User: Adenylate kinase handles nucleotides in a cleft where lysines, arginines and exposed backbone lie beside nonpolar patches. How can a 64-residue minibinder fit such a mixed surface without stranding charges away from water?

The target: MLNVIIFGGPGSGKGTQSKLLAEKYQMTHLSTGDLLRAEMEKGSELGRIAKSYTDGGNLVPDEMIIKILAATIDEKKDAKGFIFDGFPRTVAQAEIFDDLLKERGYKLDALFELVTPDEVLIERMLSRAQTSGRADDNPETIRKRVEVYHQQTAPVLDFYKARSMYTPIDGTLSIEGTAQAVADEVAALL

The starting binder: QPPSESDLRLMALYEEMISINKKLIAKLKAAGDPALAEKLKKANRELEQHEEDLREPIEFAYFQ

Predicted structure:
Amino acid sequence: MLNVIIFGGPGSGKGTQSKLLAEKYQMTHLSTGDLLRAEMEKGSELGRIAKSYTDGGNLVPDEMIIKILAATIDEKKDAKGFIFDGFPRTVAQAEIFDDLLKERGYKLDALFELVTPDEVLIERMLSRAQTSGRADDNPETIRKRVEVYHQQTAPVLDFYKARSMYTPIDGTLSIEGTAQAVADEVAALL
Amino acid sequence: QPPSESDLRLMALYEEMISINKKLIAKLKAAGDPALAEKLKKANRELEQHEEDLREPIEFAYFQ
């Protein structure tokens, strides 16, 4: 069983690469956003509580996110491995995440970061925004999103680097090229 | 920042387009046309990238 995290800046294609890896190795892709939406759609107790936070414009507490993640892992008894996308986002979450996996007899095997130069991310997002007609996306707003990504993820990346679990992936390649690079690193872990 | 009505509509359109293409991919695989199925899979990867760009700021605001 292989359990990995995928990180990537805004516009990097992190979700796409997670889905491609999941297809290739028959793994279960767990996206925090998708999980919250699914819980809300079920009308579960956890989903109703999470919805009350987001409807009020509030951050969903770490405890809630962790409960939803744990419940989903327990539901996927036949999973061949997990790909975590959008979690952990803090060192506190990373510590609790290790305990969550350990309690279930699992371990995290690697964190892959799609490493893409800022100017490439900005160009990609501007190009797609023009195609979609989104008026909010401009170079200044997009650059700020990239800056916030680096600032917020640095402590989490350092946490995993200190544990020899960090693997950078060339994010400048095509969708297919990046997917092959991720697959090559996964093959090295098997 | 809660999503605008425009953002929600656009996300729904991307999801609908992706869903339609998945159904077509399944039919094309059953009919033995893997080349066209692969073209539709590539189109879906681009649509998913557009959707991710739209969702990411919203998810960032709520998921710390």

Advisor: We can compare each round of swaps with the working design, the best binder so far. Swaps are always in the binder, and the residues they touch are the target's. Every structure and effect here is predicted; none comes from measurement.

User: Binder Glu48 forms a salt bridge with target Lys19. How does E48K affect recognition of the target?

Advisor: Predicted recognition suffers, and no reliable pose emerges. The swap probably turns attraction to Lys19 into repulsion.

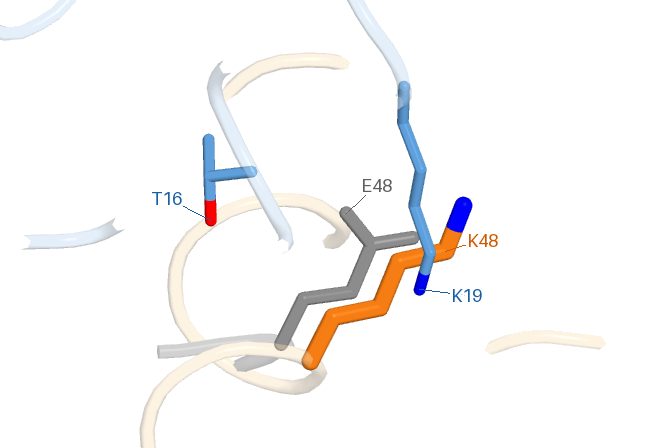
E48K overlaid on the earlier pose near Thr16 and Lys19, with the old side chain gray, the new one orange and target residues blue. Throughout, dashed lines are the polar contacts of just the one model drawn; the discussion ignores those that don't recur across predictions.

User: Gln49 rests against target Arg128, and Phe63 against Thr32, Gly33, Leu36 and Val60. Could Q49W/F63M cost the binder some grip?

Advisor: Yes, the modelled grip loosens, leaving the binder's placement uncertain. Tryptophan may crowd Arg128, or methionine may fill the phenyl ring's place poorly; the two effects can't be separated.

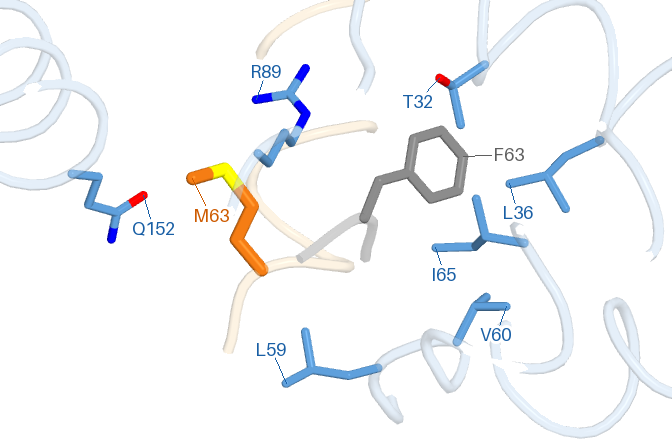
F63M overlaid on the earlier pose, near target Thr32, Leu36 and Val60.

User: Arg45 lies against target Thr16 and Leu20. Is R45K worth pursuing for binding?

Advisor: No, it is predicted to bind worse, with no dependable pose. Lysine keeps the charge, which suggests that arginine's broad, flat end is what helps here.

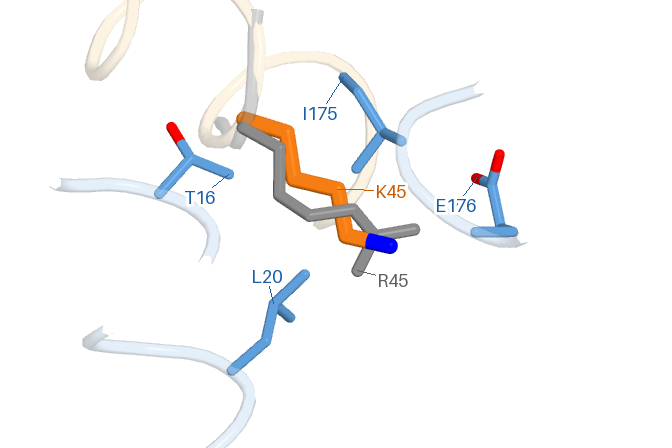
R45K with target Thr16, Leu20, Ile175 and Glu176.

User: Arg55 touches target Arg37 despite their like charges, and Glu56 touches Pro10. What does R55W/E56L do to the strength of the complex?

Advisor: Nothing notable in the prediction, so the starting design stays. Trp55 and Leu56 keep the same partners. Binder Met11 gains contact with target Arg37, while binder Glu15 and Glu59 form salt bridges with Arg37 and Arg89, respectively. These apparent gains don't explain the flat result.

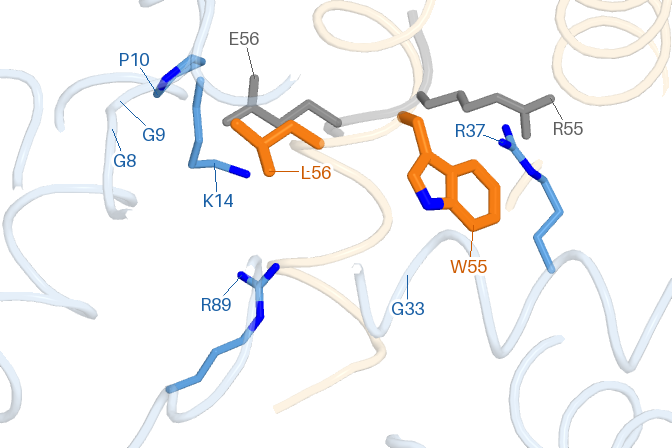
R55W/E56L with target Pro10, Lys14, Arg37 and Arg89.

User: Glu52 hydrogen-bonds to the backbone of target Gly15, and Arg55 still sits against Arg37. How does recognition respond to E52V/R55K?

Advisor: It is expected to suffer, and the pose is unclear. Valine's side chain cannot make that hydrogen bond, a plausible cause, although the lysine may contribute.

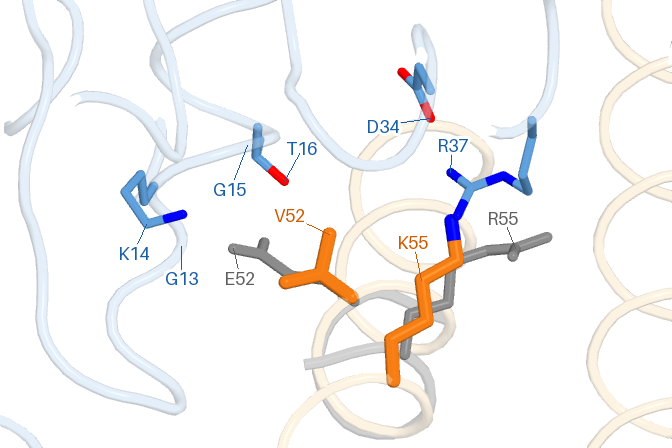
E52V/R55K overlaid on the earlier pose, near target Gly15, Thr16 and Arg37.

User: Leu54 leans on target Arg134. Could L54Y loosen the binder's hold?

Advisor: Yes, the predicted hold loosens. There is no trustworthy pose to inspect, but a rigid ring may fit along Arg134 less well than leucine does.

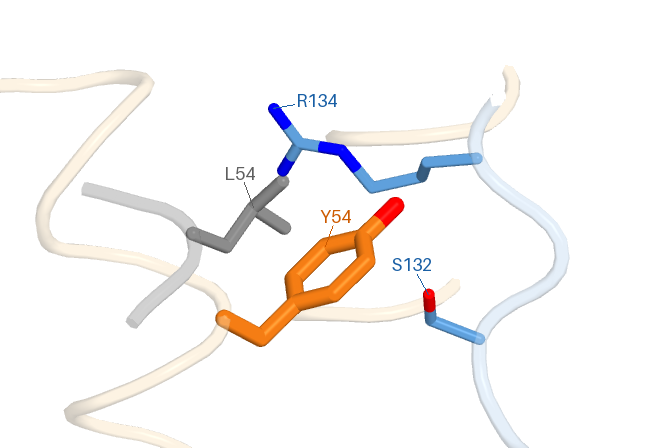
L54Y with target Ser132 and Arg134.

User: Back to Arg45, which touches target Thr16 and Leu20. Is R45Y worth pursuing?

Advisor: Yes, it is predicted to bind better and becomes the working design. Tyr45 keeps both partners and adds Ile175, probably because its ring offers a broad face to these nonpolar side chains. Binder Glu48 and Gln49 gain hydrogen bonds to target Thr16. Meanwhile, binder Leu10 leaves Arg134, and binder Glu38 nears the like-charged Glu176.

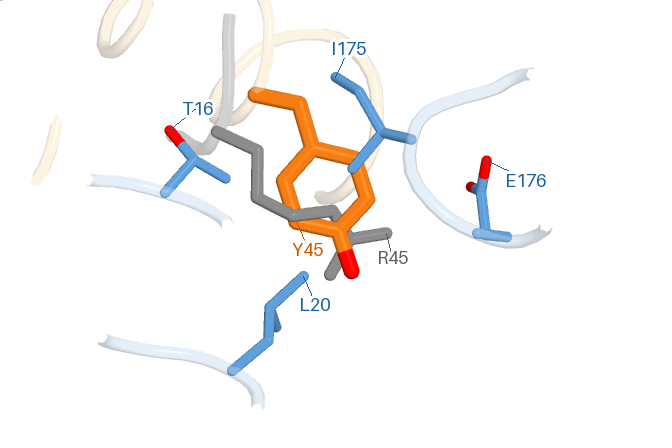
R45Y with target Thr16, Leu20, Ile175 and Glu176.

User: Phe63 now nestles among target Thr32, Gly33, Leu36, Ile65 and Arg89. What does F63W do to the complex?

Advisor: It greatly weakens the modelled complex, and no convincing pose remains. The larger indole is probably a poor fit for this pocket.

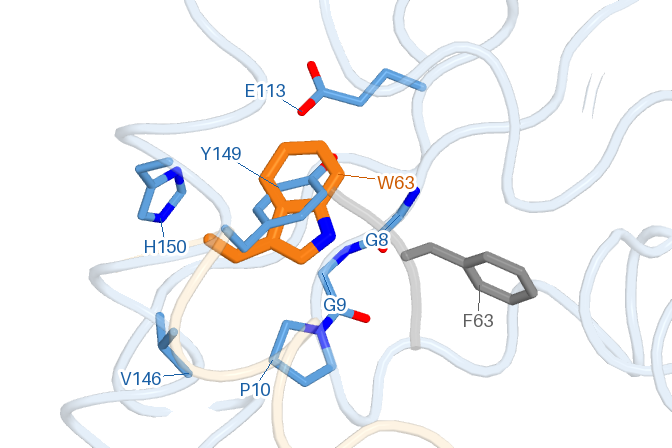
F63W overlaid on the earlier pose, with target Pro10, Val146, Tyr149 and His150.

User: Glu38 is near target Glu176, while Tyr62 touches Thr54 and shares a backbone hydrogen bond with Val60. Can you explain the effect of E38A/Y62L on recognition?

Advisor: Predicted recognition looks essentially the same, so neither swap is kept. Ala38 has no lasting contact, Leu62 preserves both interactions, and binder Gln49 loses a hydrogen bond to the backbone of target Gly13. A bond between backbones needs no ring, which may explain the tolerance for leucine.

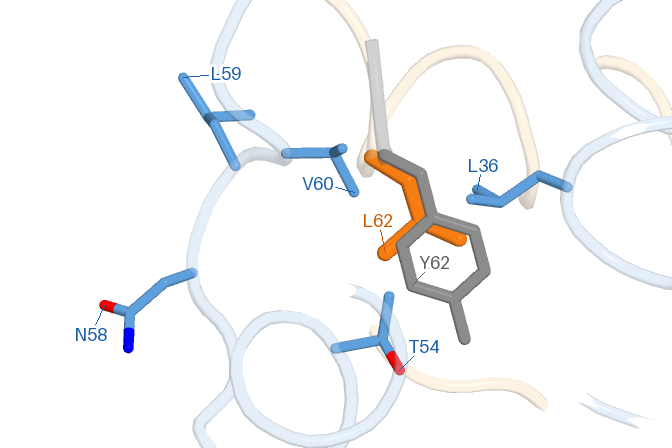
Y62L with target Thr54, Leu59 and Val60.

User: Glu52 lies against target Gly13 and Gly15 and hydrogen-bonds to the backbone of Gly15 and Thr16. Could E52Y cost some grip?

Advisor: Yes, the computed grip loosens sharply, with no settled pose. Glycine-rich loops like this one cradle anions with their backbone NH groups, so a bulky, neutral ring is probably a poor substitute for a carboxylate.

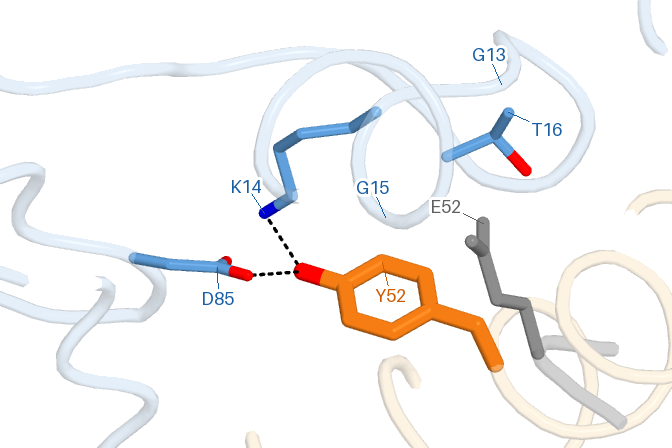
E52Y with target Gly13, Lys14, Gly15 and Thr16.

User: Tyr45 covers target Thr16, Leu20 and Ile175, and Asp53 forms a salt bridge with Arg128. Is Y45L/D53E worth pursuing?

Advisor: No, it is expected to bind far worse, and its placement is unresolved. Leucine may cover less of the patch, or the longer acid may misalign the salt bridge.

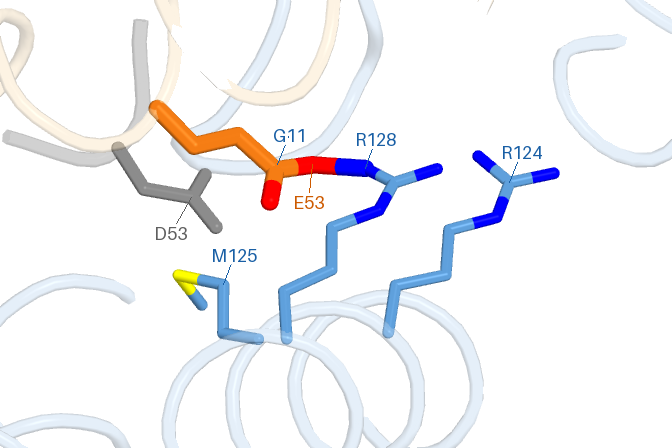
D53E with target Gly11, Arg124, Met125 and Arg128.

User: Gln1 has no stable contact with the target. What does Q1E do to the strength of the complex?

Advisor: The prediction is a weaker complex. Glu1 also lacks a steady partner. Binder Glu59 gains a salt bridge to target Arg89, and binder Gln49 loses its bond to Gly13. These contacts offer no clear explanation.

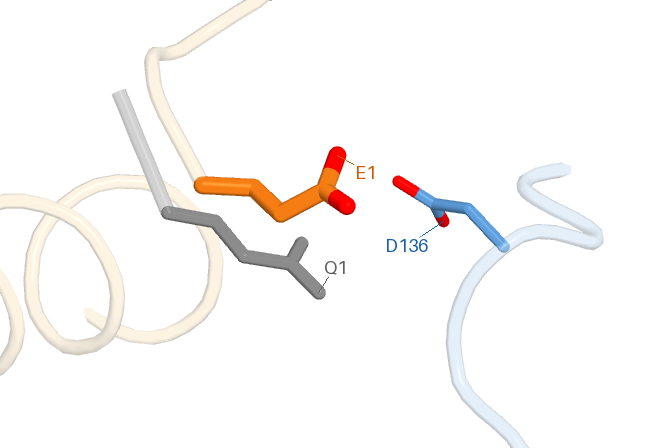
Q1E with target Asp136.

User: Tyr45 meets target Thr16, Leu20 and Ile175, and Tyr62 meets Thr54 and Val60. How does Y45M/Y62F affect recognition?

Advisor: Predicted recognition suffers badly, without a reliable pose. Since position 62 accepts leucine in an earlier pairing, losing the ring at 45 is the likelier cause, though this round doesn't isolate it.

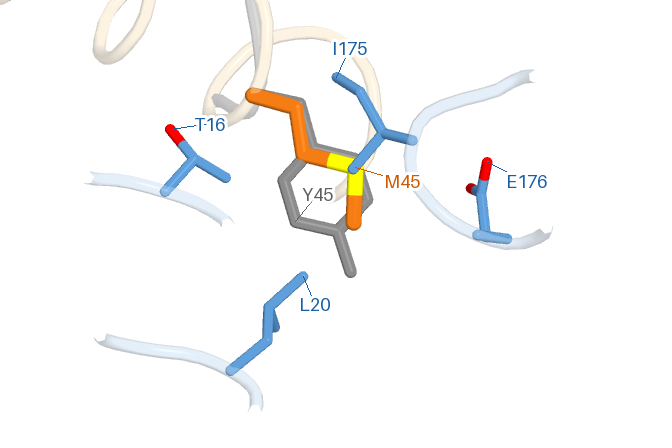
Y45M overlaid on the earlier pose, near target Thr16, Leu20 and Ile175.

User: Lys42 only grazes target Glu176, while Glu52 holds the backbone of Gly15 and Thr16. Could K42P/E52R cost the binder its grip?

Advisor: The modelled grip does loosen greatly, and the pose becomes uncertain. Proline may disrupt the binder's second helix, and arginine brings positive charge to a loop suited to anions. Either could suffice.

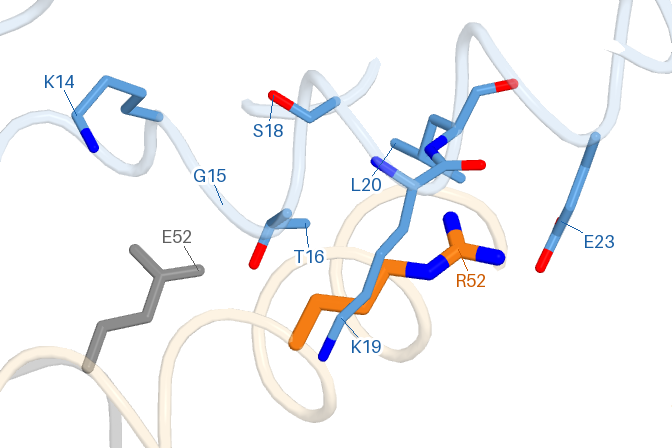
E52R overlaid on the earlier pose, near target Lys14, Gly15, Thr16 and Lys19.

User: Glu59 touches target Gly33 and pairs with Arg37, and Phe63 fills the pocket by Leu36, Ile65 and Arg89. Is E59D/F63K worth pursuing?

Advisor: No, predicted binding is far worse, with no credible placement. Aspartate may fall short of its partner, while lysine would put a charge among nonpolar groups and close to an arginine.

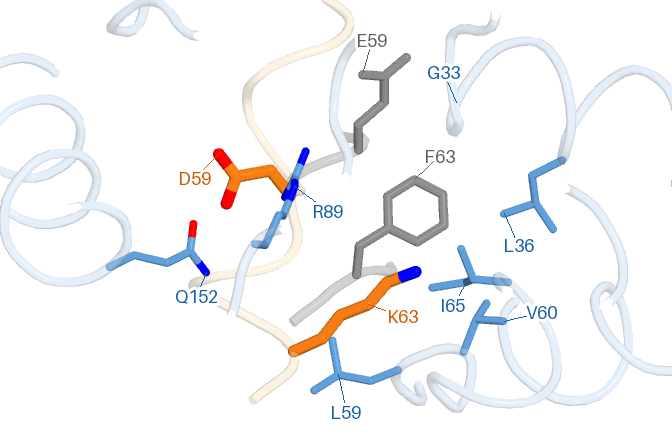
E59D/F63K overlaid on the earlier pose, near target Gly33, Leu36, Ile65 and Arg89.

User: Leu54 still rests on target Arg134. What does L54H do to the complex?

Advisor: It weakens the predicted complex, even though His54 hydrogen-bonds to Arg134. Together with the tyrosine result, this suggests that aliphatic packing serves better here than a polar ring, whose hydrogen bonds must compete with water.

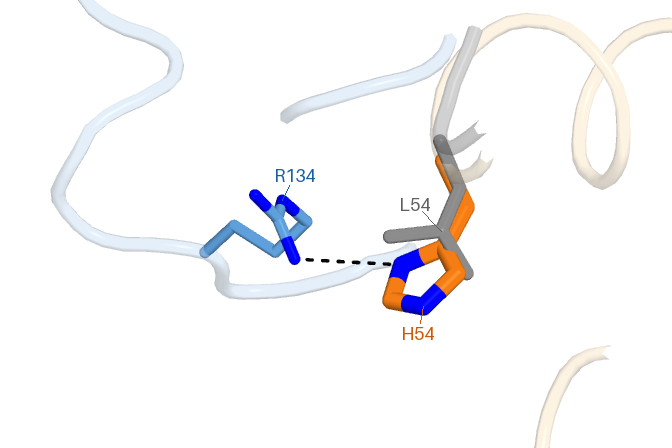
L54H with target Arg134.

User: Leu8, on the first helix, makes no consistent target contact. Can you help me understand the effect of L8W on recognition?

Advisor: Predicted recognition improves, and L8W joins R45Y in the working design. Trp8 reaches target Arg37 and Met40, probably because its large ring spans a gap that leucine cannot. The gain comes despite binder Gln49 losing its bond to Gly13, and binder Phe63 losing touch with Thr32 and Ile65.

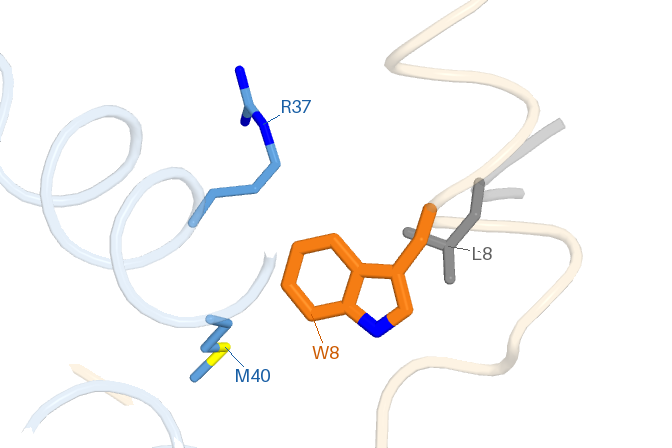
L8W with target Arg37 and Met40.

User: Glu48 hydrogen-bonds to target Thr16, and Phe60 lies against Val148 and Gln152. Could E48M/F60E cost some grip?

Advisor: No, the predicted grip tightens greatly, and both swaps are kept. Met48 lies along target Thr16 and Lys19, and Glu60 forms a salt bridge with Arg145. On the binder's first helix, Trp8 adds contact with target Leu36, Ala12 meets Arg37, and Glu15 shifts its salt bridge from Arg37 to Lys19. Binder Tyr45 and Gln49 both lose their contacts with Thr16. The new charge pair and methionine's packing may each help, but neither swap can claim the credit alone.

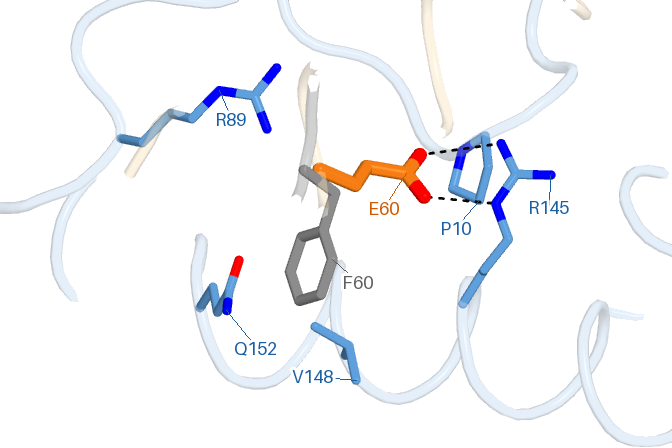
F60E with target Arg89, Arg145, Val148 and Gln152.

User: Which design comes out best overall?

Advisor: The one carrying L8W/R45Y/E48M/F60E. It is predicted to bind far better than the start, and its interface is modelled with confidence.

Its sequence: QPPSESDWRLMALYEEMISINKKLIAKLKAAGDPALAEKLKKANYELMQHEEDLREPIEEAYFQ

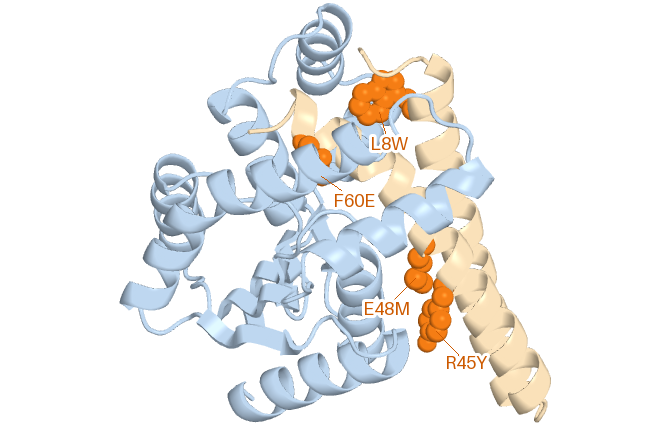
The whole final complex, with the target pale blue, the binder pale orange and side chains that differ from the start as orange spheres.

User: So what does this target want from a binder?

Advisor: The predictions favor well-placed acids along the binder's second helix. Glu52 holds the backbone of target Gly15 and Thr16, Asp53 pairs with Arg128, Glu59 with Arg89, and Glu60 with Arg145. The evidence is most direct for Glu52, since the others change only in paired swaps. Binder Glu56 also reaches target Lys14 and Arg145, though an earlier design tolerates its replacement alongside Arg55.

Around those charges, they favor rings of suitable size: binder Trp8 against target Leu36, Arg37 and Met40; Tyr45 against Leu20 and Ile175; and Phe63 in the pocket lined by Leu36, Val60 and Ile65. Methionine suits binder position 48, at least together with Glu60. Leucine fares best among the residues tried at 54, although it has no clear contact in the final model. Position 62 makes a backbone hydrogen bond and appears less particular about its side chain.

The predictions argue against lysine at binder positions 45 and 48, polar rings at 54, a larger ring at 63, and giving up the carboxylate at 52. They also caution against judging a swap by its contacts alone, since a new hydrogen bond or salt bridge can accompany unchanged or weaker predicted binding.